# Shaping a nanobody against a DUF507 family protein

A phenylalanine stands out from a helix of the target, a bacterial DUF507 family protein. Around it lies a largely helical site where nonpolar side chains are bordered by charged residues and a short loop.

Target sequence: MADQNETMSSLQQQTLSQLVKDLGIDSLPEDKQNELIIKMTEILLKRIFLETMEKLGDQGREEYEKMSEGQVEPEQVAAFFKDKIRNYDEMVETIVNEFREEMLGANS

Starting nanobody: EVQLVESGGGLVQPGGSLRLSCAASGRTFFTNAIGWFRQAPGQEREFVALIRLSSGSTDYSDSAKGRFTISRDNAKNTVYLQMNSLKPEDTGVYFCAARFALFFLWAYWGQGTQVTVSS

Folding the sequences together gives this model.
């Protein structure tokens, strides 16, 4: 499997696990749990990507595009985002929390 | 969600050729490259080639350079790996993979197609 865990903080992983419990997903049949977790993860990653591109600004996106043409490891990309975006981890946490509020509000 | 389906594997003699296909379906908006990896028995999965979806630029492993060519058919949303001058060392399961633009992670993988180079 890919080294996906190295690009997410343990706090982000704990927050996703708590969201699964808050939504009652852990009470579903396991195949449904896995399907929903995959879909939620994909939505979160897409939102993080879009916000990251916005926060980089024109110059940051240009540097990102140049990096995409090179031979770069995922860790180097993560370091680049953290260097260019002040409080990047907080930005990610905010996105996850906003997603949580949307999902819990939809159930109310 | 991206789904990847490989085809074109088989048994071929040394010096022969095969063309692998990777059909991609689903949303590829956040994917910036498609690549091929291979795994021989008892070995770790290794990179073979990639094609970047925006620029069309390619990269190859040292073992693939000069013998393999990765290409893309945008109309069919399909990526190909043309493998020429095949050697027994090329034997393995070949996987198509999609690289997610966030962190350049190879996040989506196909089931694999077997390539066997044997006399």
């Amino acid at each position: 499997m890919a080294d996906q865990n190295e690009t997410m903080s343990s706090l982000q992983q704990q927050t996703l696990s708590q969201l699964v419990k808050d939504l009652g997903i852990d009470s579903l049949p396991e195949d449904k749990q896995n399907e929903l977790i995959i879909k939620m993860t994909e939505i979160l990653l897409k939102r993080i990507f879009l916000e990251t591109m916005e926060k980089l600004g024109d110059q940051g996106r240009e540097e990102y595009e140049k990096m995409s043409e090179g031979q770069v490891e995922p860790e180097q990309v993560a370091a680049f985002f953290k260097d260019k975006i002040r409080n990047y981890d907080e930005m990610v946490e905010t996105i996850v929390n906003e997603f949580r509020e949307e999902m819990l509000g939809a159930n109310s | 969600e991206v789904q990847l389906v490989e085809s074109g594997g088989g048994l071929v003699q040394p010096g022969g050729s095969l063309r692998l296909s990777c059909a991609a379906s689903g949303r590829t908006f956040f994917t910036n490259a498609i690549g091929w990896f291979r795994q021989a028995p008892g070995q770790e999965r290794e990179f073979v080639a990639l094609i970047r979806l925006s620029s069309g630029s390619t990269d190859y492993s040292d073992s693939a350079k000069g013998r393999f060519t990765i290409s893309r058919d945008n109309a069919k949303n399909t990526v190909y790996l043309q493998m020429n001058s095949l050697k027994p060392e090329d034997t393995g399961v070949y996987f198509c993979a999609a690289r997610f633009a966030l962190f350049f992670l190879w996040a989506y993988w196909g089931q694999g197609t077997q390539v066997t180079v044997s006399s």

All structures and outcomes here are computed predictions, and none has been verified by measurement. Numbering is sequential along each chain and follows no antibody scheme. Residues belong to the binder unless marked as the target's, and CDR1, CDR2 and CDR3 are its binding loops. Each design is compared with the parent sequence, the best so far, and replacements carry forward only where stated.

## Design 1

Q: Briefly: F30W/F104E and binding? F30 in CDR1 touches target K46, F49 and L50, while F104 in CDR3 nestles among target Y64, M67, S68, V72 and V77.

A: The pair is predicted to impair it, and no reliable pose emerges. Burying glutamate's charge in a mostly nonpolar pocket is a likely cost, though the bulkier tryptophan may contribute.

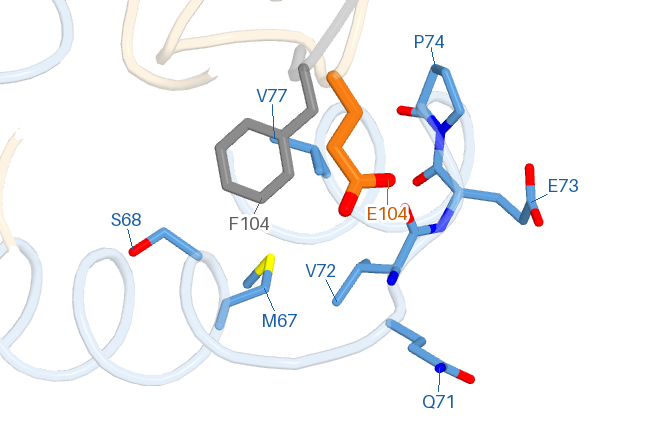
F104E is overlaid on the parent's pose near target M67, S68, V72 and V77, with the old side chain gray, the new one orange and target residues blue. Throughout, dashed lines are the polar contacts of just the one model drawn; the text goes by what most predictions agree on, which may be fewer bonds.

## Design 2

Q: Does A101L/F104Y render the binder less effective? A101 in CDR3 touches target F49 and makes a backbone hydrogen bond to target Y64, which also lines the pocket holding F104.

A: Yes, it is predicted to be less effective. Its placement is uncertain. Tyrosine's hydroxyl may crowd the pocket, but that cannot be separated from the effect of leucine.

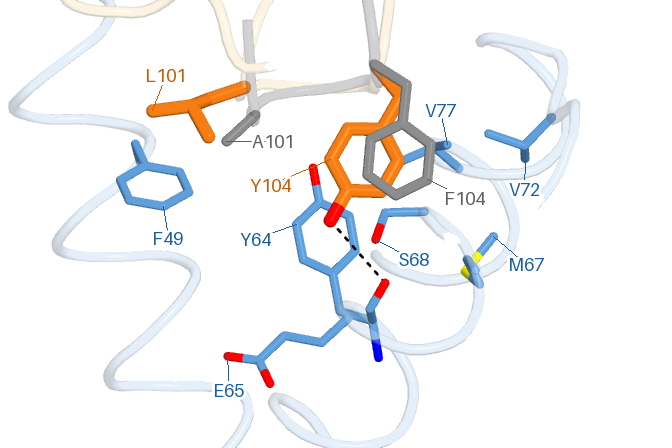
A101L/F104Y is shown with target F49, Y64, M67 and V77.

## Design 3

Q: If F29V/F30L were made, would binding suffer? F29 has no consistent partner, while F30 rests against target K46, F49 and L50.

A: No, it is expected to hold about steady, and the parent sequence stays. V29 has no lasting contact either, and L30 keeps target K46 and F49. Neither aromatic ring seems essential in this setting.

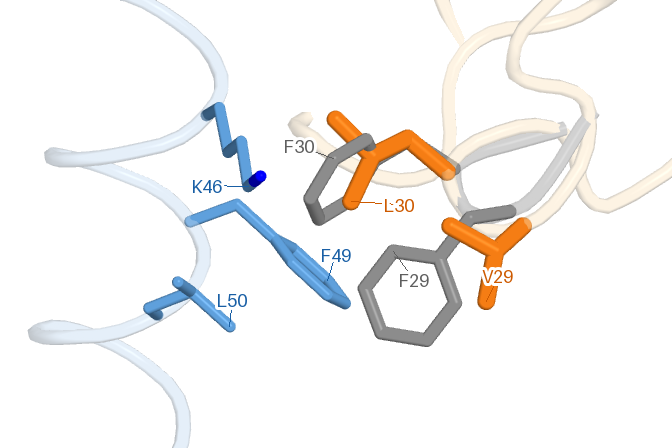
F29V/F30L appears with target K46, F49 and L50.

## Design 4

Q: Would F29K/L102I make the binder better? F29 lacks a steady contact, and L102 in CDR3 sits against target I48, F49 and F81.

A: Probably not; it looks worse, with no dependable pose. Isoleucine branches closer to the backbone and may fit poorly, or the lysine may be repelled by target K46.

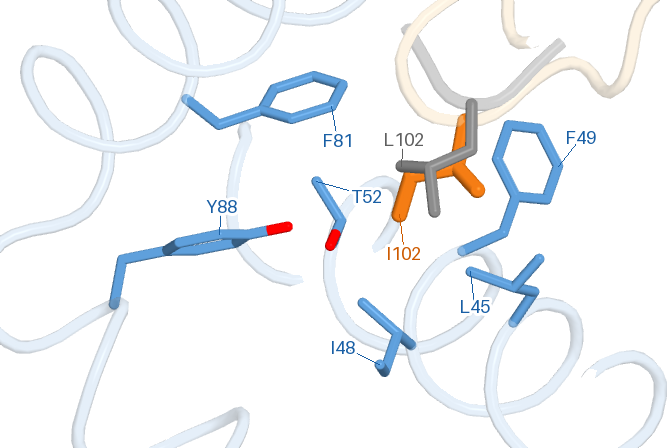
L102I is shown among target L45, I48, F49 and F81.

## Design 5

Q: Briefly: F30I/Y108R and binding? F30 meets target K46, F49 and L50, and Y108 in CDR3 grazes target E42.

A: Predicted binding improves, and this becomes the parent sequence. I30 keeps only target K46, and R108 finds no steady partner, so their contacts do not explain the gain. In the new parent sequence, F29 lies against target K46 and F49, suggesting that CDR1 has resettled.

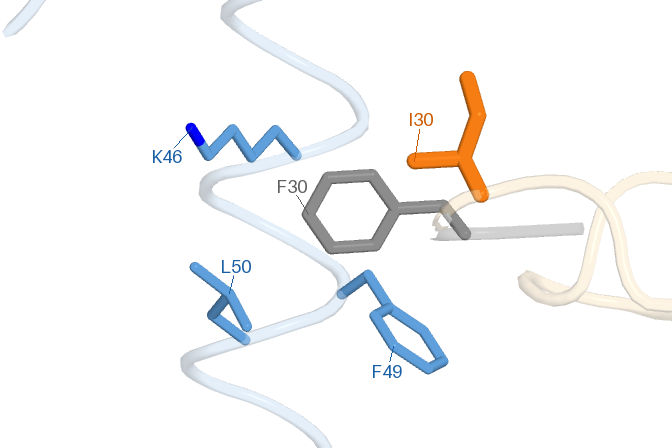
F30I appears beside target K46, F49 and L50.

## Design 6

Q: Does L102F/F103T make the binder less effective? L102 touches target I48 and F81, and F103 covers target V77, A78 and F81.

A: Yes, far less effective in the prediction, which gives no trustworthy pose. A ring may overfill the space at 102, while small, polar threonine probably leaves the adjoining nonpolar surface uncovered.

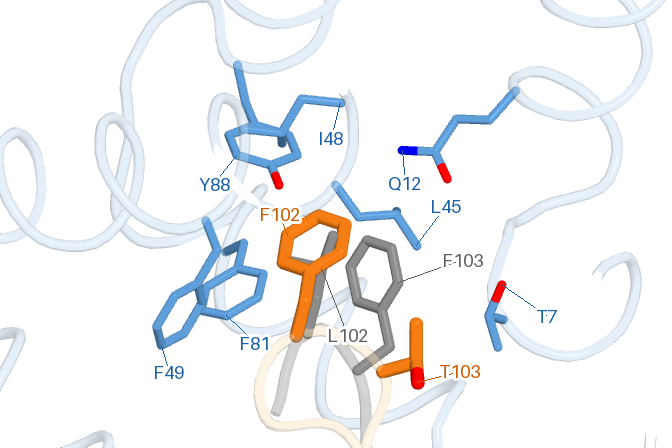
L102F/F103T is shown with target L45, I48, F49 and F81.

## Design 7

Q: If R27N/N32P/R99N/L105F were made, would binding suffer? R27 is near the like charge of target K46, and N32 brushes target Y64 and S68. R99 grazes target S68, and L105 touches target M8 and P74.

A: Yes, modelled binding suffers greatly, and the pose is unresolved. Proline may distort CDR1, or phenylalanine may crowd position 105, outweighing any relief from charge repulsion.

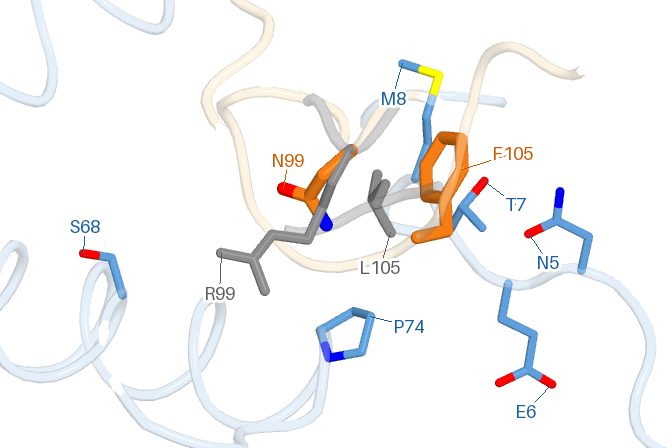
R99N/L105F is overlaid on the parent's pose near target T7, M8, S68 and P74.

## Design 8

Q: Would F29Y/R52E make the binder better? F29 contacts target K46 and F49. R52 in CDR2 leans on target E69 and hydrogen-bonds to the backbone of target S68, E69 and G70.

A: Probably not; it looks far worse and cannot be placed reliably. Glutamate cannot donate arginine's hydrogen bonds and would face the negative target E69. That is a plausible cause, although the tyrosine may also matter.

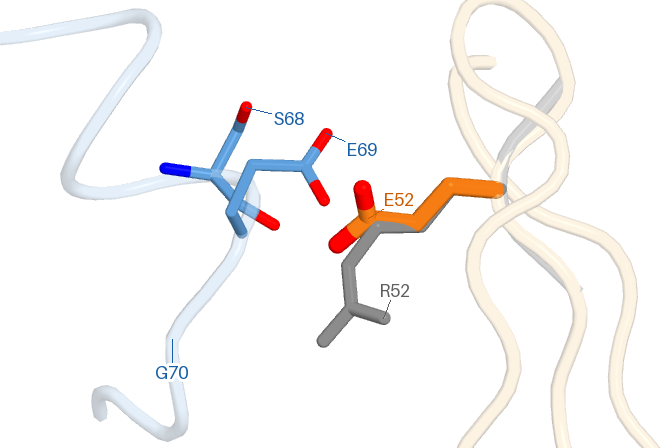
R52E is overlaid on the parent's pose beside target S68, E69 and G70.

## Design 9

Q: Briefly: F29L/S55D/S57D/W106I and binding? F29 meets target K46 and F49, both CDR2 serines hydrogen-bond to target E69, and W106 in CDR3 skims target N5.

A: The set severely impairs predicted binding, leaving no clear pose. Among several possible causes, the new aspartates would bring negative charge close to target E69.

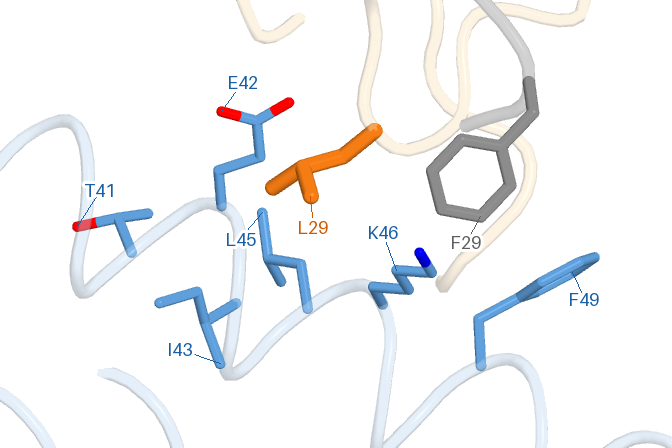
F29L is overlaid on the parent's pose near target E42, L45, K46 and F49.

## Design 10

Q: Does R27H/A101D render the binder less effective? R27 lies near the positive target K46. A101 touches target F49, and its backbone bonds to target Y64.

A: Yes, it is expected to be much less effective, and its contacts are uncertain. Aspartate would probably have to shed water beside the ring of target F49, a costly step for a charged group.

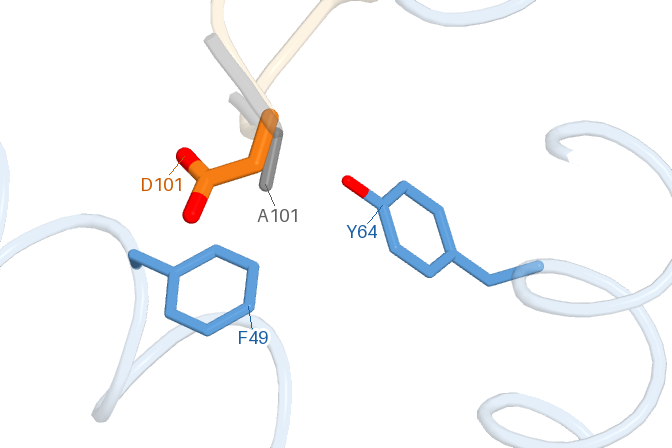
A101D appears with target F49 and Y64.

## Design 11

Q: If S55V/F104Y/L105F/W106Y were made, would binding suffer? S55 hydrogen-bonds to target E69, and F104 fills the pocket around target Y64 and V77. L105 meets target M8 and P74, and W106 brushes target N5.

A: Yes, computed binding suffers badly, with no settled pose. Valine cannot make serine's side-chain hydrogen bond, and larger residues may crowd CDR3. F104Y again appears in a poorer design, though again in company.

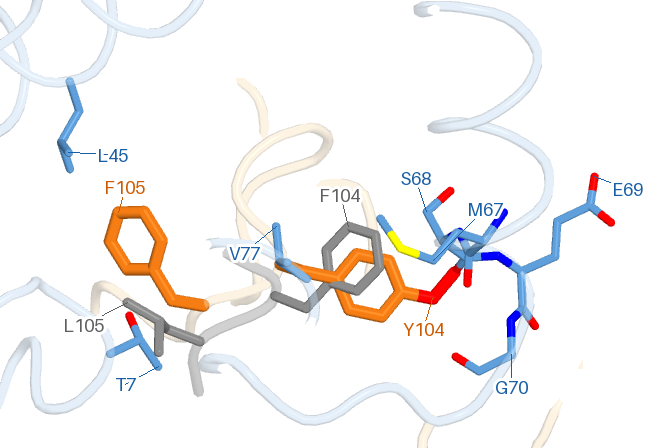
F104Y/L105F is shown with target T7, M67, S68 and V77.

## Design 12

Q: Would N32Q/F104V make the binder better? N32 lightly touches target Y64 and S68, while F104 contacts both, along with target M67, V72 and V77.

A: Probably not; it looks much worse, and no convincing pose is found. Valine may be too short to span the pocket, and the longer glutamine could interfere at its rim.

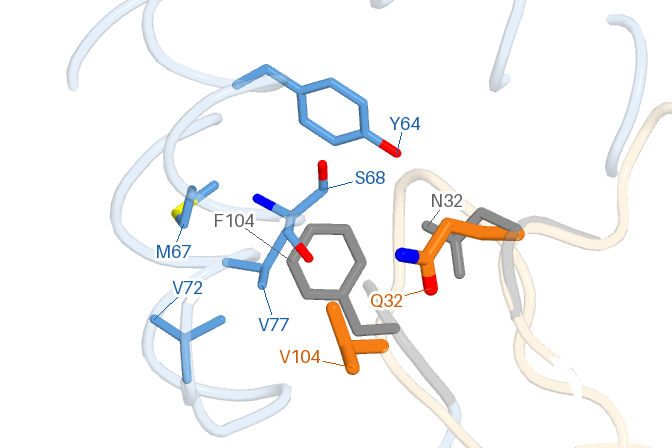
N32Q/F104V is overlaid on the parent's pose among target Y64, M67, S68, V72 and V77.

## Design 13

Q: Briefly: F104L/L105V and binding? F104 sits among target Y64, M67, S68, V72 and V77, and L105 rests on target M8 and P74.

A: The pair is predicted to improve it, and both replacements join the parent sequence. L104 keeps the ring's partners, and V105 touches target T7 and P74. Elsewhere I30 gains target L45, framework F47 gains target Q71, and R99 settles against target S68. The hydrogen bonds from S55 and S57 to target E69 disappear, as does the one from R52 to target G70.

Leucine reaches further than valine and is less bulky than phenylalanine, so it may fill the pocket while letting the binder seat better. V105 could share the credit.

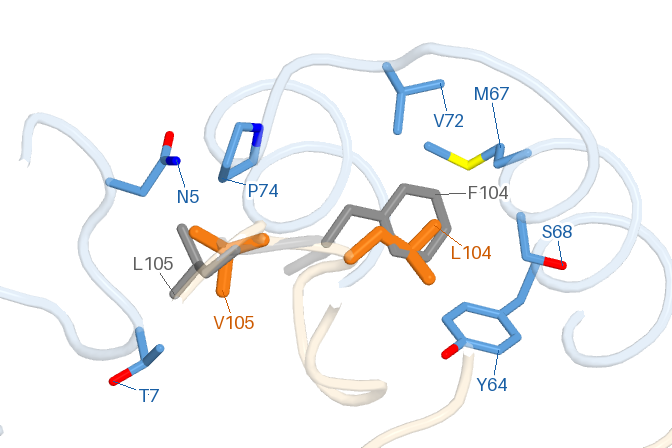
F104L/L105V appears with target T7, Y64, M67, V72 and P74.

## Design 14

Q: Does L102I/F103R make the binder less effective? L102 contacts target I48 and F49, and F103 lies against target T7, P74, A78 and F81.

A: Yes, predicted binding is far weaker, and the pose is in doubt. Arginine would put a charge on a mostly nonpolar patch. L102I, also present in design 4, may add to the loss.

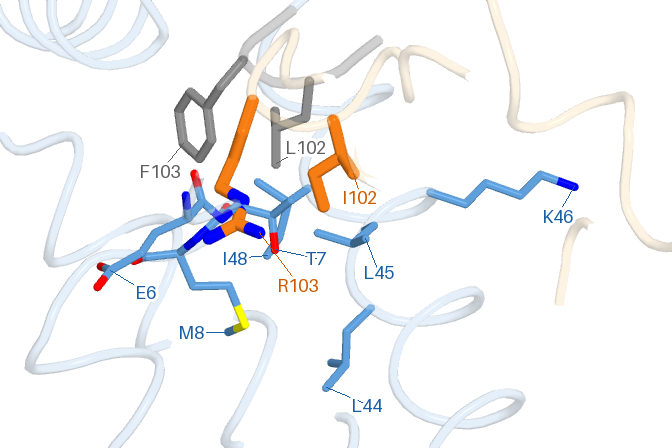
L102I/F103R is overlaid on the parent's pose near target T7, M8, L45 and I48.

## Design 15

Q: If F29M/I30V/A101V/F103Y were made, would binding suffer? F29 touches target K46 and F49, and I30 touches target E42, L45 and K46. A101 meets target F49 and Y64, while F103 meets target T7, P74, A78 and F81.

A: Yes, it is expected to suffer heavily. No reliable pose points to a cause. The hydroxyl at 103 may be hard to bury, or the trimmed CDR1 may cover its helix less well.

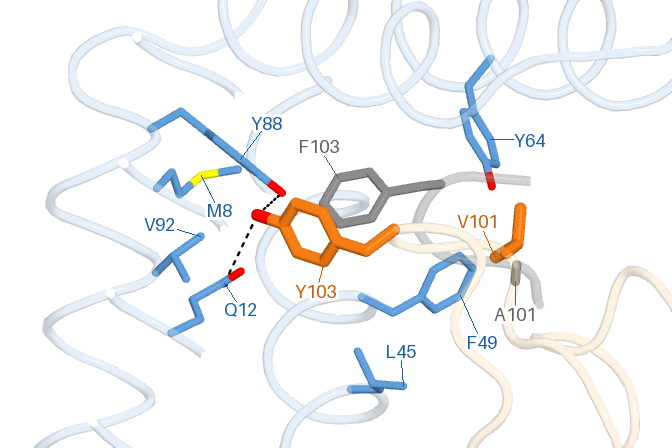
A101V/F103Y is shown with target M8, L45, F49 and Y64.

## Design 16

Q: Would L104F/A107S make the binder better? L104 contacts target Y64, M67, S68, V72 and V77, and A107 in CDR3 only grazes target D3 and T7.

A: Probably not; it looks far worse. F104 reaches the same pocket residues, and S107 has no lasting contact. Hydrogen bonds return from R52 to target G70 and from S55 to target E69. However, F47 loses target Q71, R99 loses its packing and hydrogen bond with target S68, and E1 nears the like charge of target E42.

This partial reversal of design 13 suggests that leucine seats the binder better, although A107S may contribute.

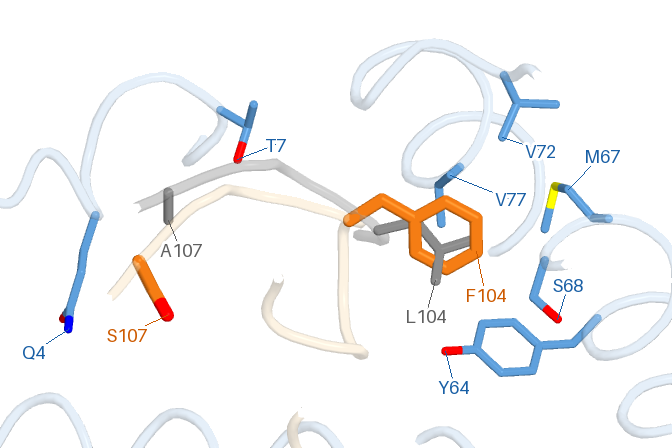
L104F/A107S appears with target T7, Y64, M67, V72 and V77.

## Design 17

Q: Briefly: L50Y/F103I and binding? The binder's L50, in CDR2, skims target G70 and Q71, and F103 covers target T7, P74, A78 and F81.

A: The pair sharply impairs modelled binding, and the placement is unclear. Isoleucine may lack the ring's reach and flat face, or tyrosine may crowd the target's loop.

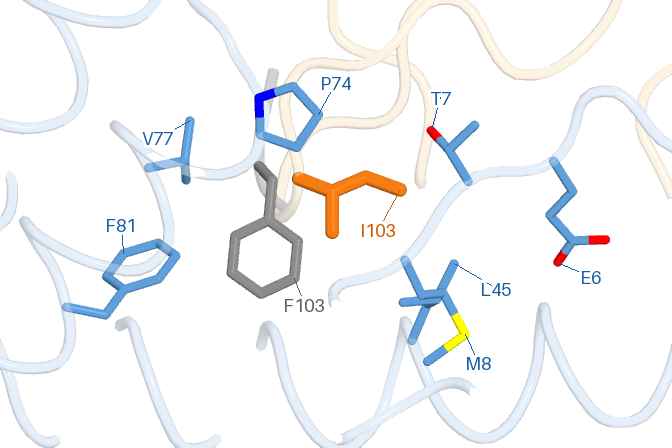
F103I is shown among target T7, P74, V77 and F81.

## Design 18

Q: Does L50M/D59L/F100L/A101I render the binder less effective? In CDR2, L50 and D59 brush target G70 and Q71, and D59 also grazes target E69. F100 touches target L45, while A101 touches target F49 and bonds through its backbone to target Y64.

A: No, it is predicted to be more effective and becomes the parent sequence. M50 and L59 both rest on target G70, L100 keeps target L45, and I101 spans target L45, K46 and F49. R27 gains a salt bridge to target E42, R52 settles against target S68, and L102 reaches target L45. Meanwhile I30 loses target K46, and L104 loses target M67.

Broader nonpolar coverage probably helps, as may removing an acid near target E69. Leucine and valine at 101 appeared in poorer designs with other replacements, so added bulk there is no guarantee.

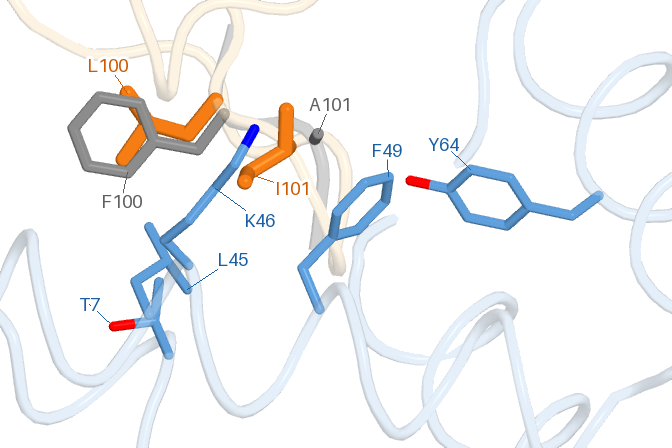
F100L/A101I appears with target L45, K46, F49 and Y64.

## Design 19

Q: If R52W/L102M were made, would binding suffer? R52 forms a salt bridge with target E65, hydrogen-bonds to target S68 and leans on target S68 and E69. L102 lies among target L45, I48, F49, T52 and F81, its backbone bonded to target Y64.

A: Yes, predicted binding falls steeply, and no dependable pose remains. Tryptophan cannot preserve the salt bridge, and flexible methionine may fit less snugly than leucine. Either could account for the loss.

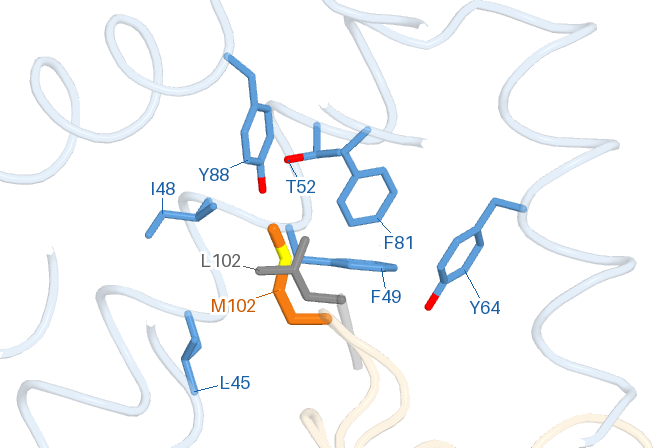
L102M is shown among target L45, I48, F49, T52 and F81.

## What this target wants

Design 18 is the best overall, carrying F30I/L50M/D59L/F100L/A101I/F104L/L105V/Y108R. It is predicted to be far better than the starting nanobody, and its interface is modelled with confidence.

Final sequence: EVQLVESGGGLVQPGGSLRLSCAASGRTFITNAIGWFRQAPGQEREFVAMIRLSSGSTLYSDSAKGRFTISRDNAKNTVYLQMNSLKPEDTGVYFCAARLILFLVWARWGQGTQVTVSS

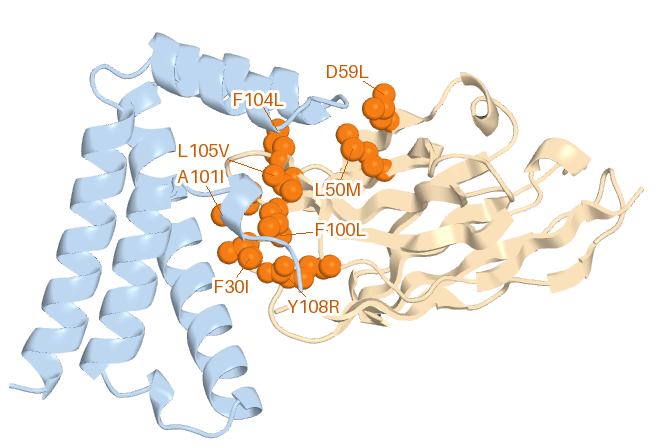
The whole final complex shows the target in pale blue and the binder in pale orange, with side chains that differ from the start as orange spheres.

The predictions favor a nonpolar run from 100 to 105 in CDR3, with each side chain sized to its place. L100 and I101 together cover target L45 and F49, and leucine suits 102, beside target I48 and F81. Phenylalanine suits 103, over target V77, A78 and F81. Leucine at 104, in the pocket by target Y64 and V72, pairs well with a small valine at 105 against target P74.

Around this core, they favor arginine at 52 and 99 for polar contacts with target E65, S68 and G70, and at 27 beside target E42. Nonpolar residues at 47, 50 and 59 meet the target's loop, while F29 and I30 lie along the helix bearing target E42 and K46.

The predictions argue against charge at 101, 103 or 104, hydroxyl groups at 103 or 104, reshaping L102, and acids facing target E69. Because every design combines replacements, each of these preferences remains an inference.